User: The target is a bacterial DUF4197 domain-containing protein: MKTLYKSLFLASVILMSSLSHAQFGGIGGALGGGGGDSSGGGNALQLQGELILGMSVAMASFLKADAKFMDAIGLKKQANKLRKLGNQEPSENDKNLDVKFKASAEASERMNEFMSSGKELTAEGKKDLADGMLPYIAGLATMGKMAKIAPDFIKASADEIKSVKNPMQIIKIKKQFDLGIKTGKEVPKLFKKLGSSSKNLFAFAKKNKVNTKELQERAEEQGVDPGITSGWK
The starting design is an 82-residue minibinder: SVEEELRRLADEFFSDVRRAVRRFRRGRSSLSEALEDLPRAFERFFSEISRFLEDNNYDAVYLAADALEILFDLMEEAAESA
How does it sit?

Model: Its third helix provides most of the contact, lying along target Ile154, Ile161, Ile170, Ile181 and Pro188, with salt bridges to target Lys174 and Lys185. Every structure and outcome here is computed, with nothing measured.

User: What about L35A with A64R? Binder Leu35 rests on target Pro167, and binder Ala64 grazes target Ile154.

Model: The modelled interface deteriorates sharply, leaving no reliable placement. Lost leucine packing or crowding by arginine could be responsible; this variant cannot separate them.

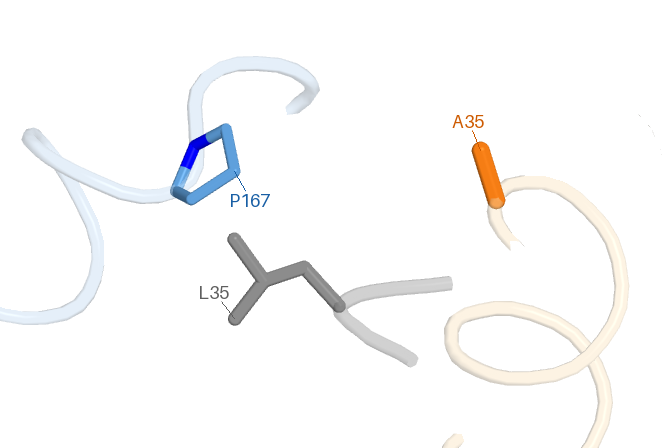
L35A beside target Pro167, with the old side chain gray, the new orange and the target blue. Here and below, any dashes link polar atoms that lie close in one sampled model; the text follows the consensus of the predictions, so the two can differ.

User: And P39I? The proline just reaches target Ile170.

Model: The modelled interface deteriorates. Isoleucine meets target Ile161 and Lys162, but the binder shifts and loses contacts with target Ala150, Pro151 and Pro167, which may outweigh its gains.

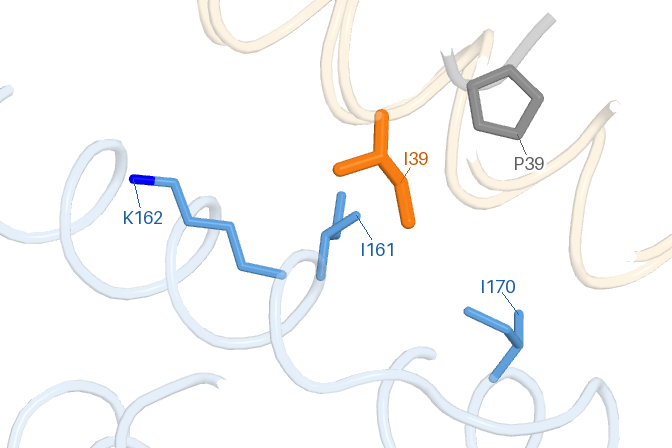
P39I with target Ile161, Lys162 and Ile170.

User: A79E changes an alanine lying against target Ile171.

Model: This swap improves the modelled interface, and the variant becomes the incumbent, the best design so far. Glutamate keeps Ile171 and adds target Met168 as the pose adjusts. No salt bridge forms, so its reach probably matters more than its charge.

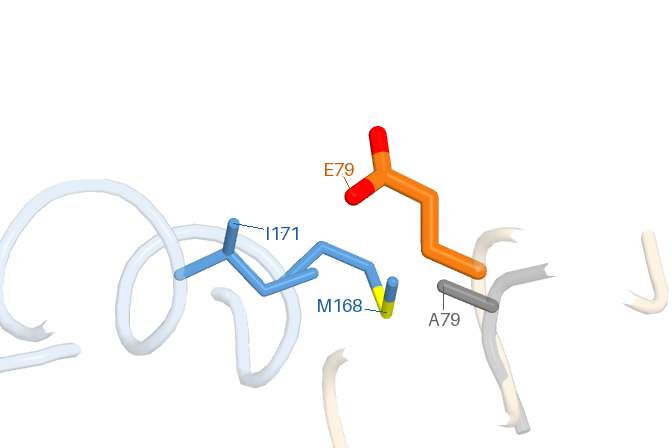
A79E with target Met168 and Ile171.

User: What does A64D do to that light contact with target Ile154?

Model: The modelled interface deteriorates severely, with no dependable pose. Both variants putting a larger, charged residue here fare badly, suggesting a tight, nonpolar space.

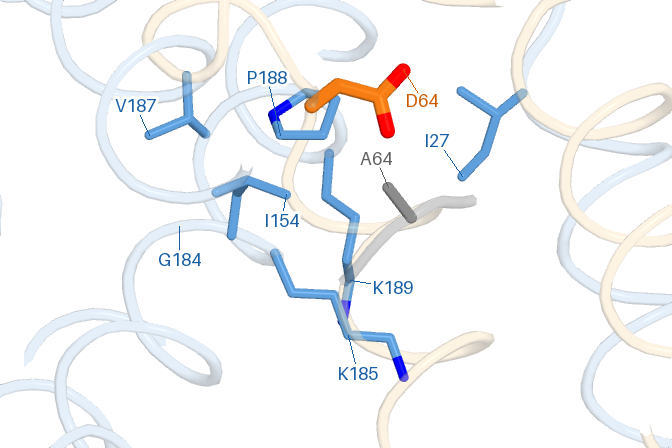
A64D near target Ile154, Gly184 and Pro188.

User: Consider E69A with E80L. Binder Glu69 touches target Ile181 and pairs with Lys185, but sits near the like-charged Asp178. Binder Glu80 has no stable partner.

Model: The modelled interface holds level. Ala69 only brushes Ile181, and Leu80 finds nothing. Losing an attraction and a repulsion together may cancel out.

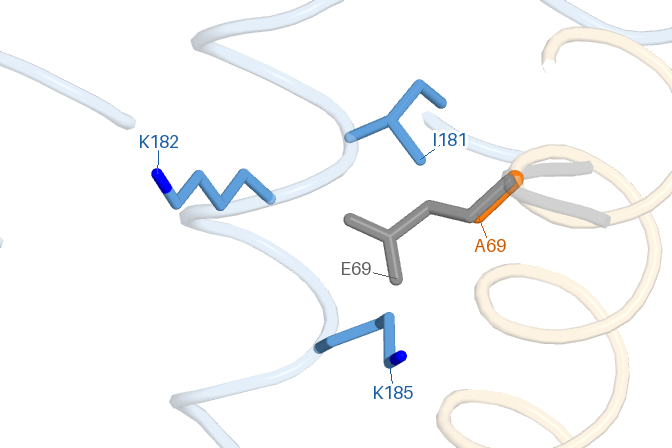
E69A with target Ile181 and Lys185.

User: M75A shortens a methionine that lies on target Pro167 and Ile170.

Model: Little changes in the modelled interface. Alanine touches both in a shifted pose, so the long side chain seems dispensable.

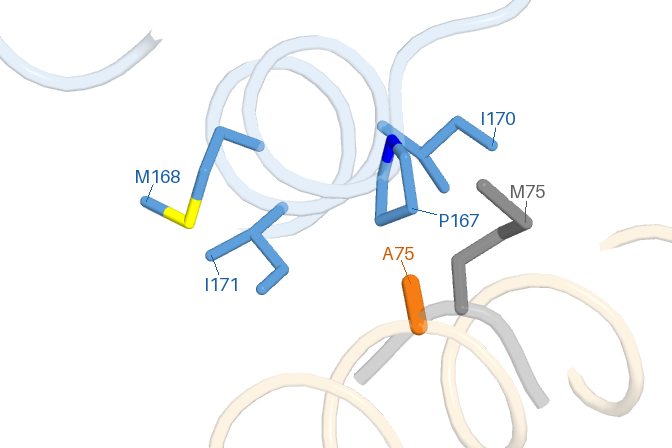
M75A with target Pro167 and Ile170.

User: How about R25V, where the arginine makes no lasting contact?

Model: The modelled interface stays about the same. Valine picks up target Lys6, apparently too peripheral a contact to matter.

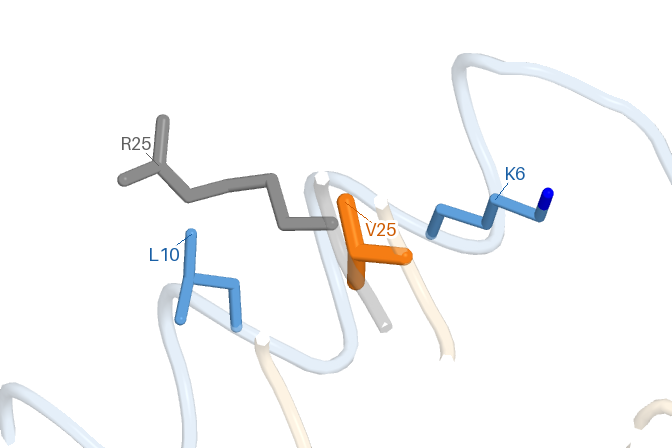
R25V with target Lys6 and Leu10.

User: V61F replaces a valine nestled against target Pro151 and Pro188.

Model: The modelled interface deteriorates drastically, and the binder's position becomes uncertain. The ring is probably too bulky for the space between those prolines.

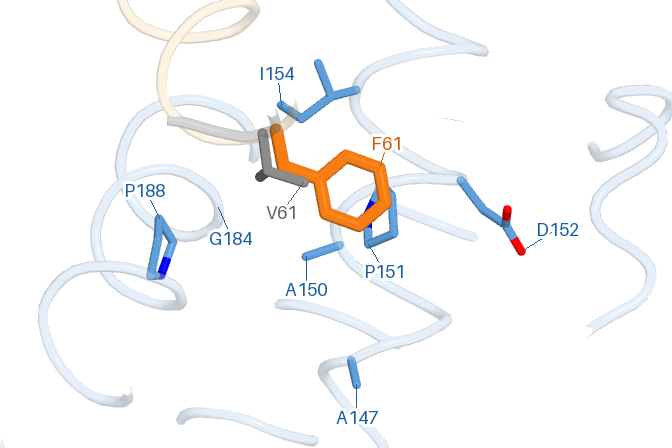
V61F with target Pro151, Ile154 and Pro188.

User: And D66P? The aspartate forms a salt bridge with target Lys185.

Model: A large deterioration of the modelled interface follows, without a trustworthy pose. Proline removes the charge and lacks the backbone NH a helix needs, so it may also distort the binder's third helix.

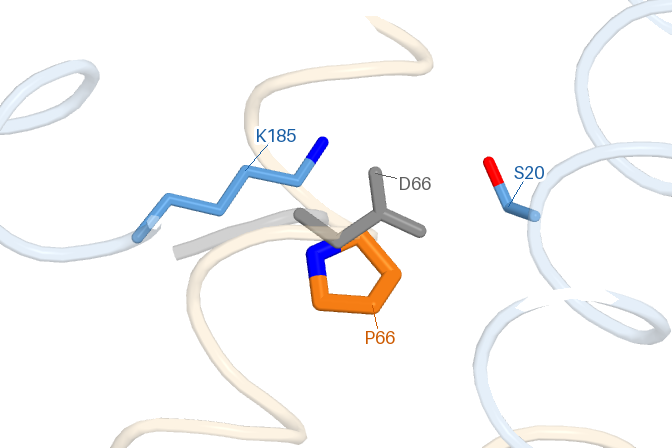
D66P with target Ser20 and Lys185.

User: E36L changes a glutamate that skims target Pro167.

Model: Here the modelled interface deteriorates greatly, and no convincing arrangement emerges. So faint a contact does not explain that.

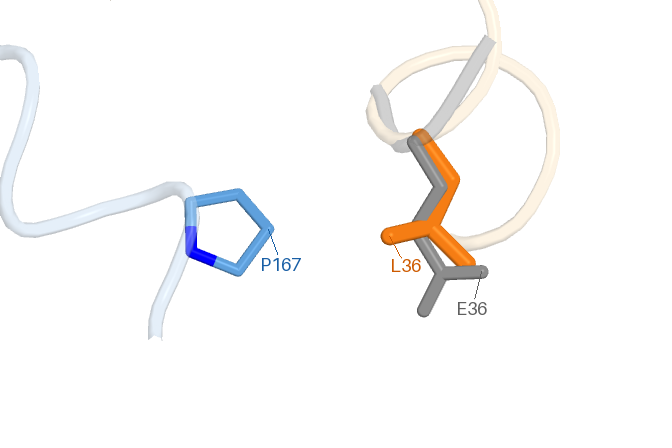
E36L beside target Pro167.

User: What about Y58E? The tyrosine leans on target Ala147, Pro188 and Phe191.

Model: The modelled interface deteriorates. Glutamate keeps Pro188 and Phe191 and reaches target Lys192 without a salt bridge, but loses Ala147. A charge likely suits this hydrophobic patch poorly.

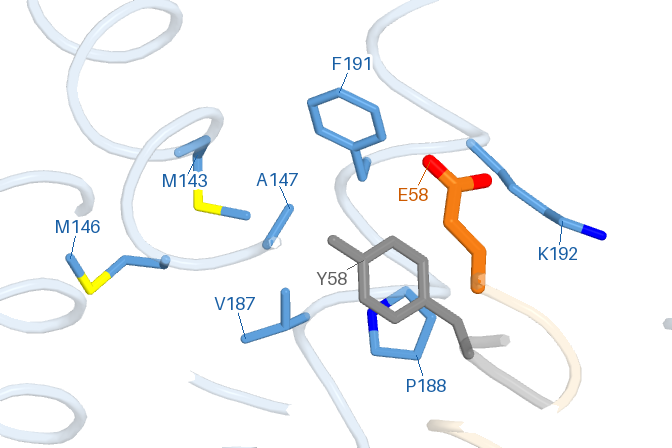
Y58E with target Ala147, Pro188, Phe191 and Lys192.

User: N56K alters a loop asparagine resting on target Pro151.

Model: With lysine the modelled interface improves, giving a new incumbent. It keeps Pro151, touches target Gly32, hydrogen-bonds to the backbone of target Lys148 and forms a salt bridge with target Asp152. Its length and positive charge plausibly anchor the loop.

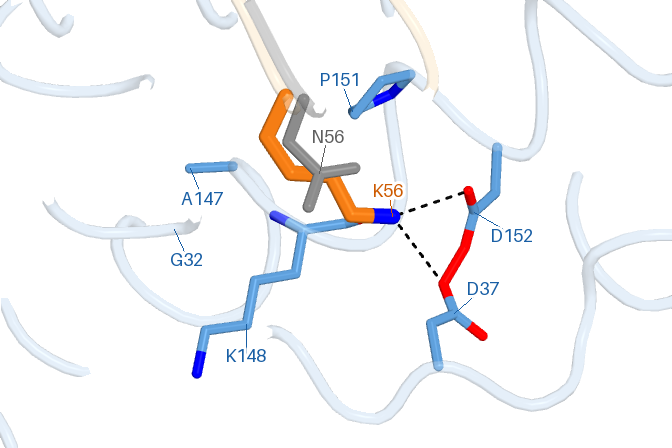
N56K with target Gly32, Lys148, Pro151 and Asp152.

User: And E54R, whose glutamate lies against target Lys155?

Model: The modelled interface is essentially unchanged. Arginine keeps no steady partner, so the old contact seems expendable.

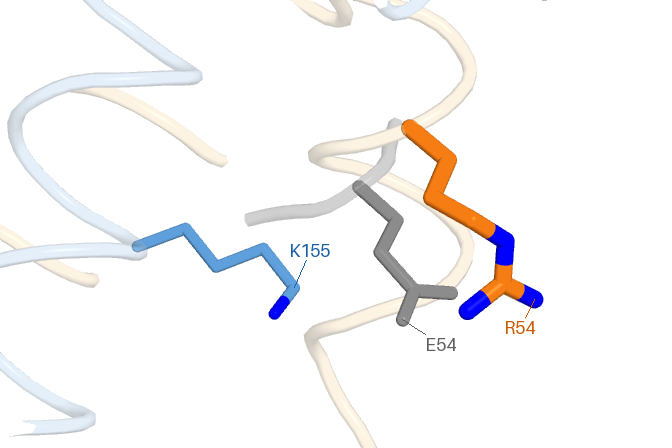
E54R beside target Lys155.

User: Take L53V with Y58L. Binder Leu53 contacts target Lys155, and binder Tyr58 now contacts target Gly28, Ala147 and Phe191.

Model: Together they improve the modelled interface, and both carry into the incumbent. Val53 moves onto target Pro151, while Leu58 gathers target Ile27, Leu31, Pro188 and Phe191. The binder's first helix also gains contacts as the pose shifts. Better hydrophobic fit is a likely cause, though neither swap can be credited alone.

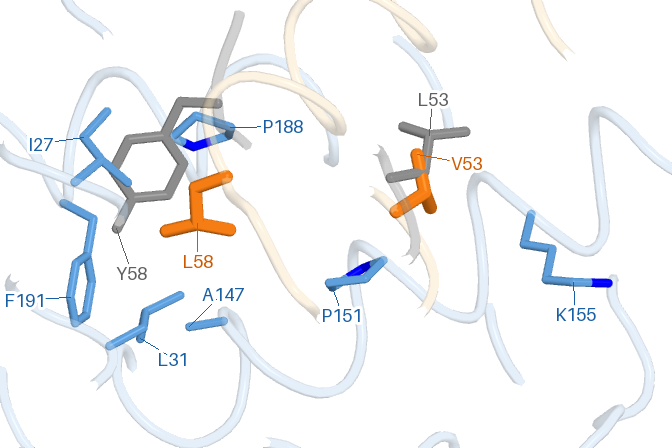
L53V and Y58L with target Ile27, Leu31, Pro151, Pro188 and Phe191.

User: D59E lengthens an aspartate that touches target Phe24 and hydrogen-bonds to its backbone.

Model: The modelled interface neither gains nor loses appreciably. Glutamate keeps the touch but drops the hydrogen bond, perhaps offset by binder Tyr62 reaching Phe24.

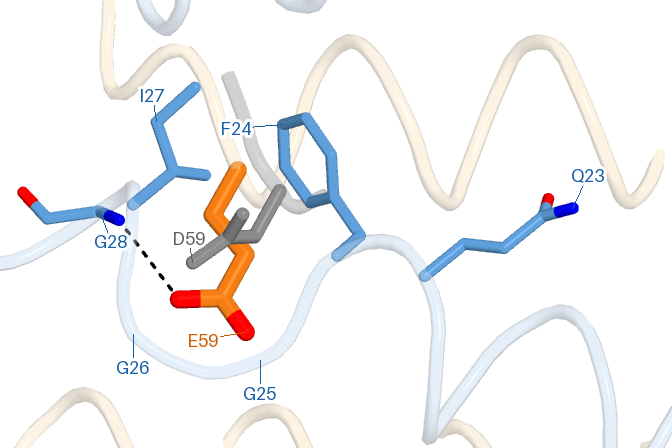
D59E with target Gln23, Phe24 and Gly25.

User: What of E79Q with S81F? Binder Glu79 lies on target Met168, and binder Ser81 hardly reaches target Met1.

Model: They leave the modelled interface much as it is. Gln79 contacts target Met168 and Ile171, while Phe81 finds no regular partner. This fits length mattering more than charge at position 79.

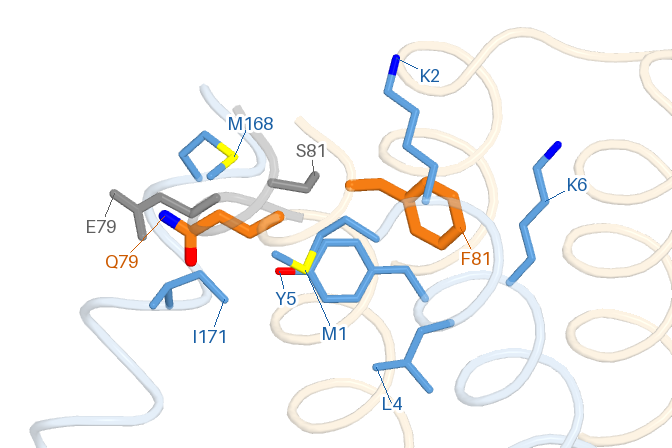
E79Q and S81F with target Met1, Met168 and Ile171.

User: Which design comes out best?

Model: The incumbent carrying A79E, N56K, L53V and Y58L, whose modelled interface is confidently predicted and greatly improved over the start: SVEEELRRLADEFFSDVRRAVRRFRRGRSSLSEALEDLPRAFERFFSEISRFVEDKNLDAVYLAADALEILFDLMEEAEESA

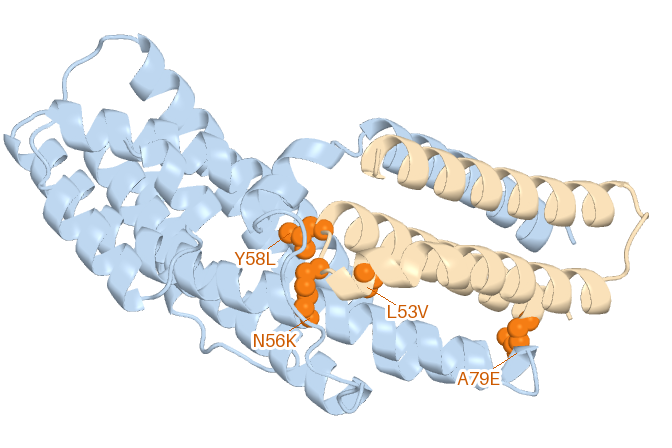
The final complex, target pale blue and binder pale orange, with changed side chains as orange spheres.

User: So what does this target want from a binder?

Model: The predictions favor an intact third helix with closely fitted nonpolar side chains: Leu58 in the patch around target Phe191, Val61 between target Pro151 and Pro188, and a small Ala64. Binder Phe42, Phe46, Leu68 and Phe72 also cover the target's hydrophobic face, though no variant tests them.

Around that core, they favor Lys56 facing target Asp152, Val53 in company with Leu58, and a long side chain such as glutamate or glutamine at 79 by target Met168. Binder Asp66 and Glu76 pair with target Lys185 and Lys174, while positions 25, 54, 59 and 75 tolerate the swaps tried.

They disfavor an aromatic ring at 61, charge at 64, glutamate at 58, proline at 66, isoleucine at 39 and leucine at 36.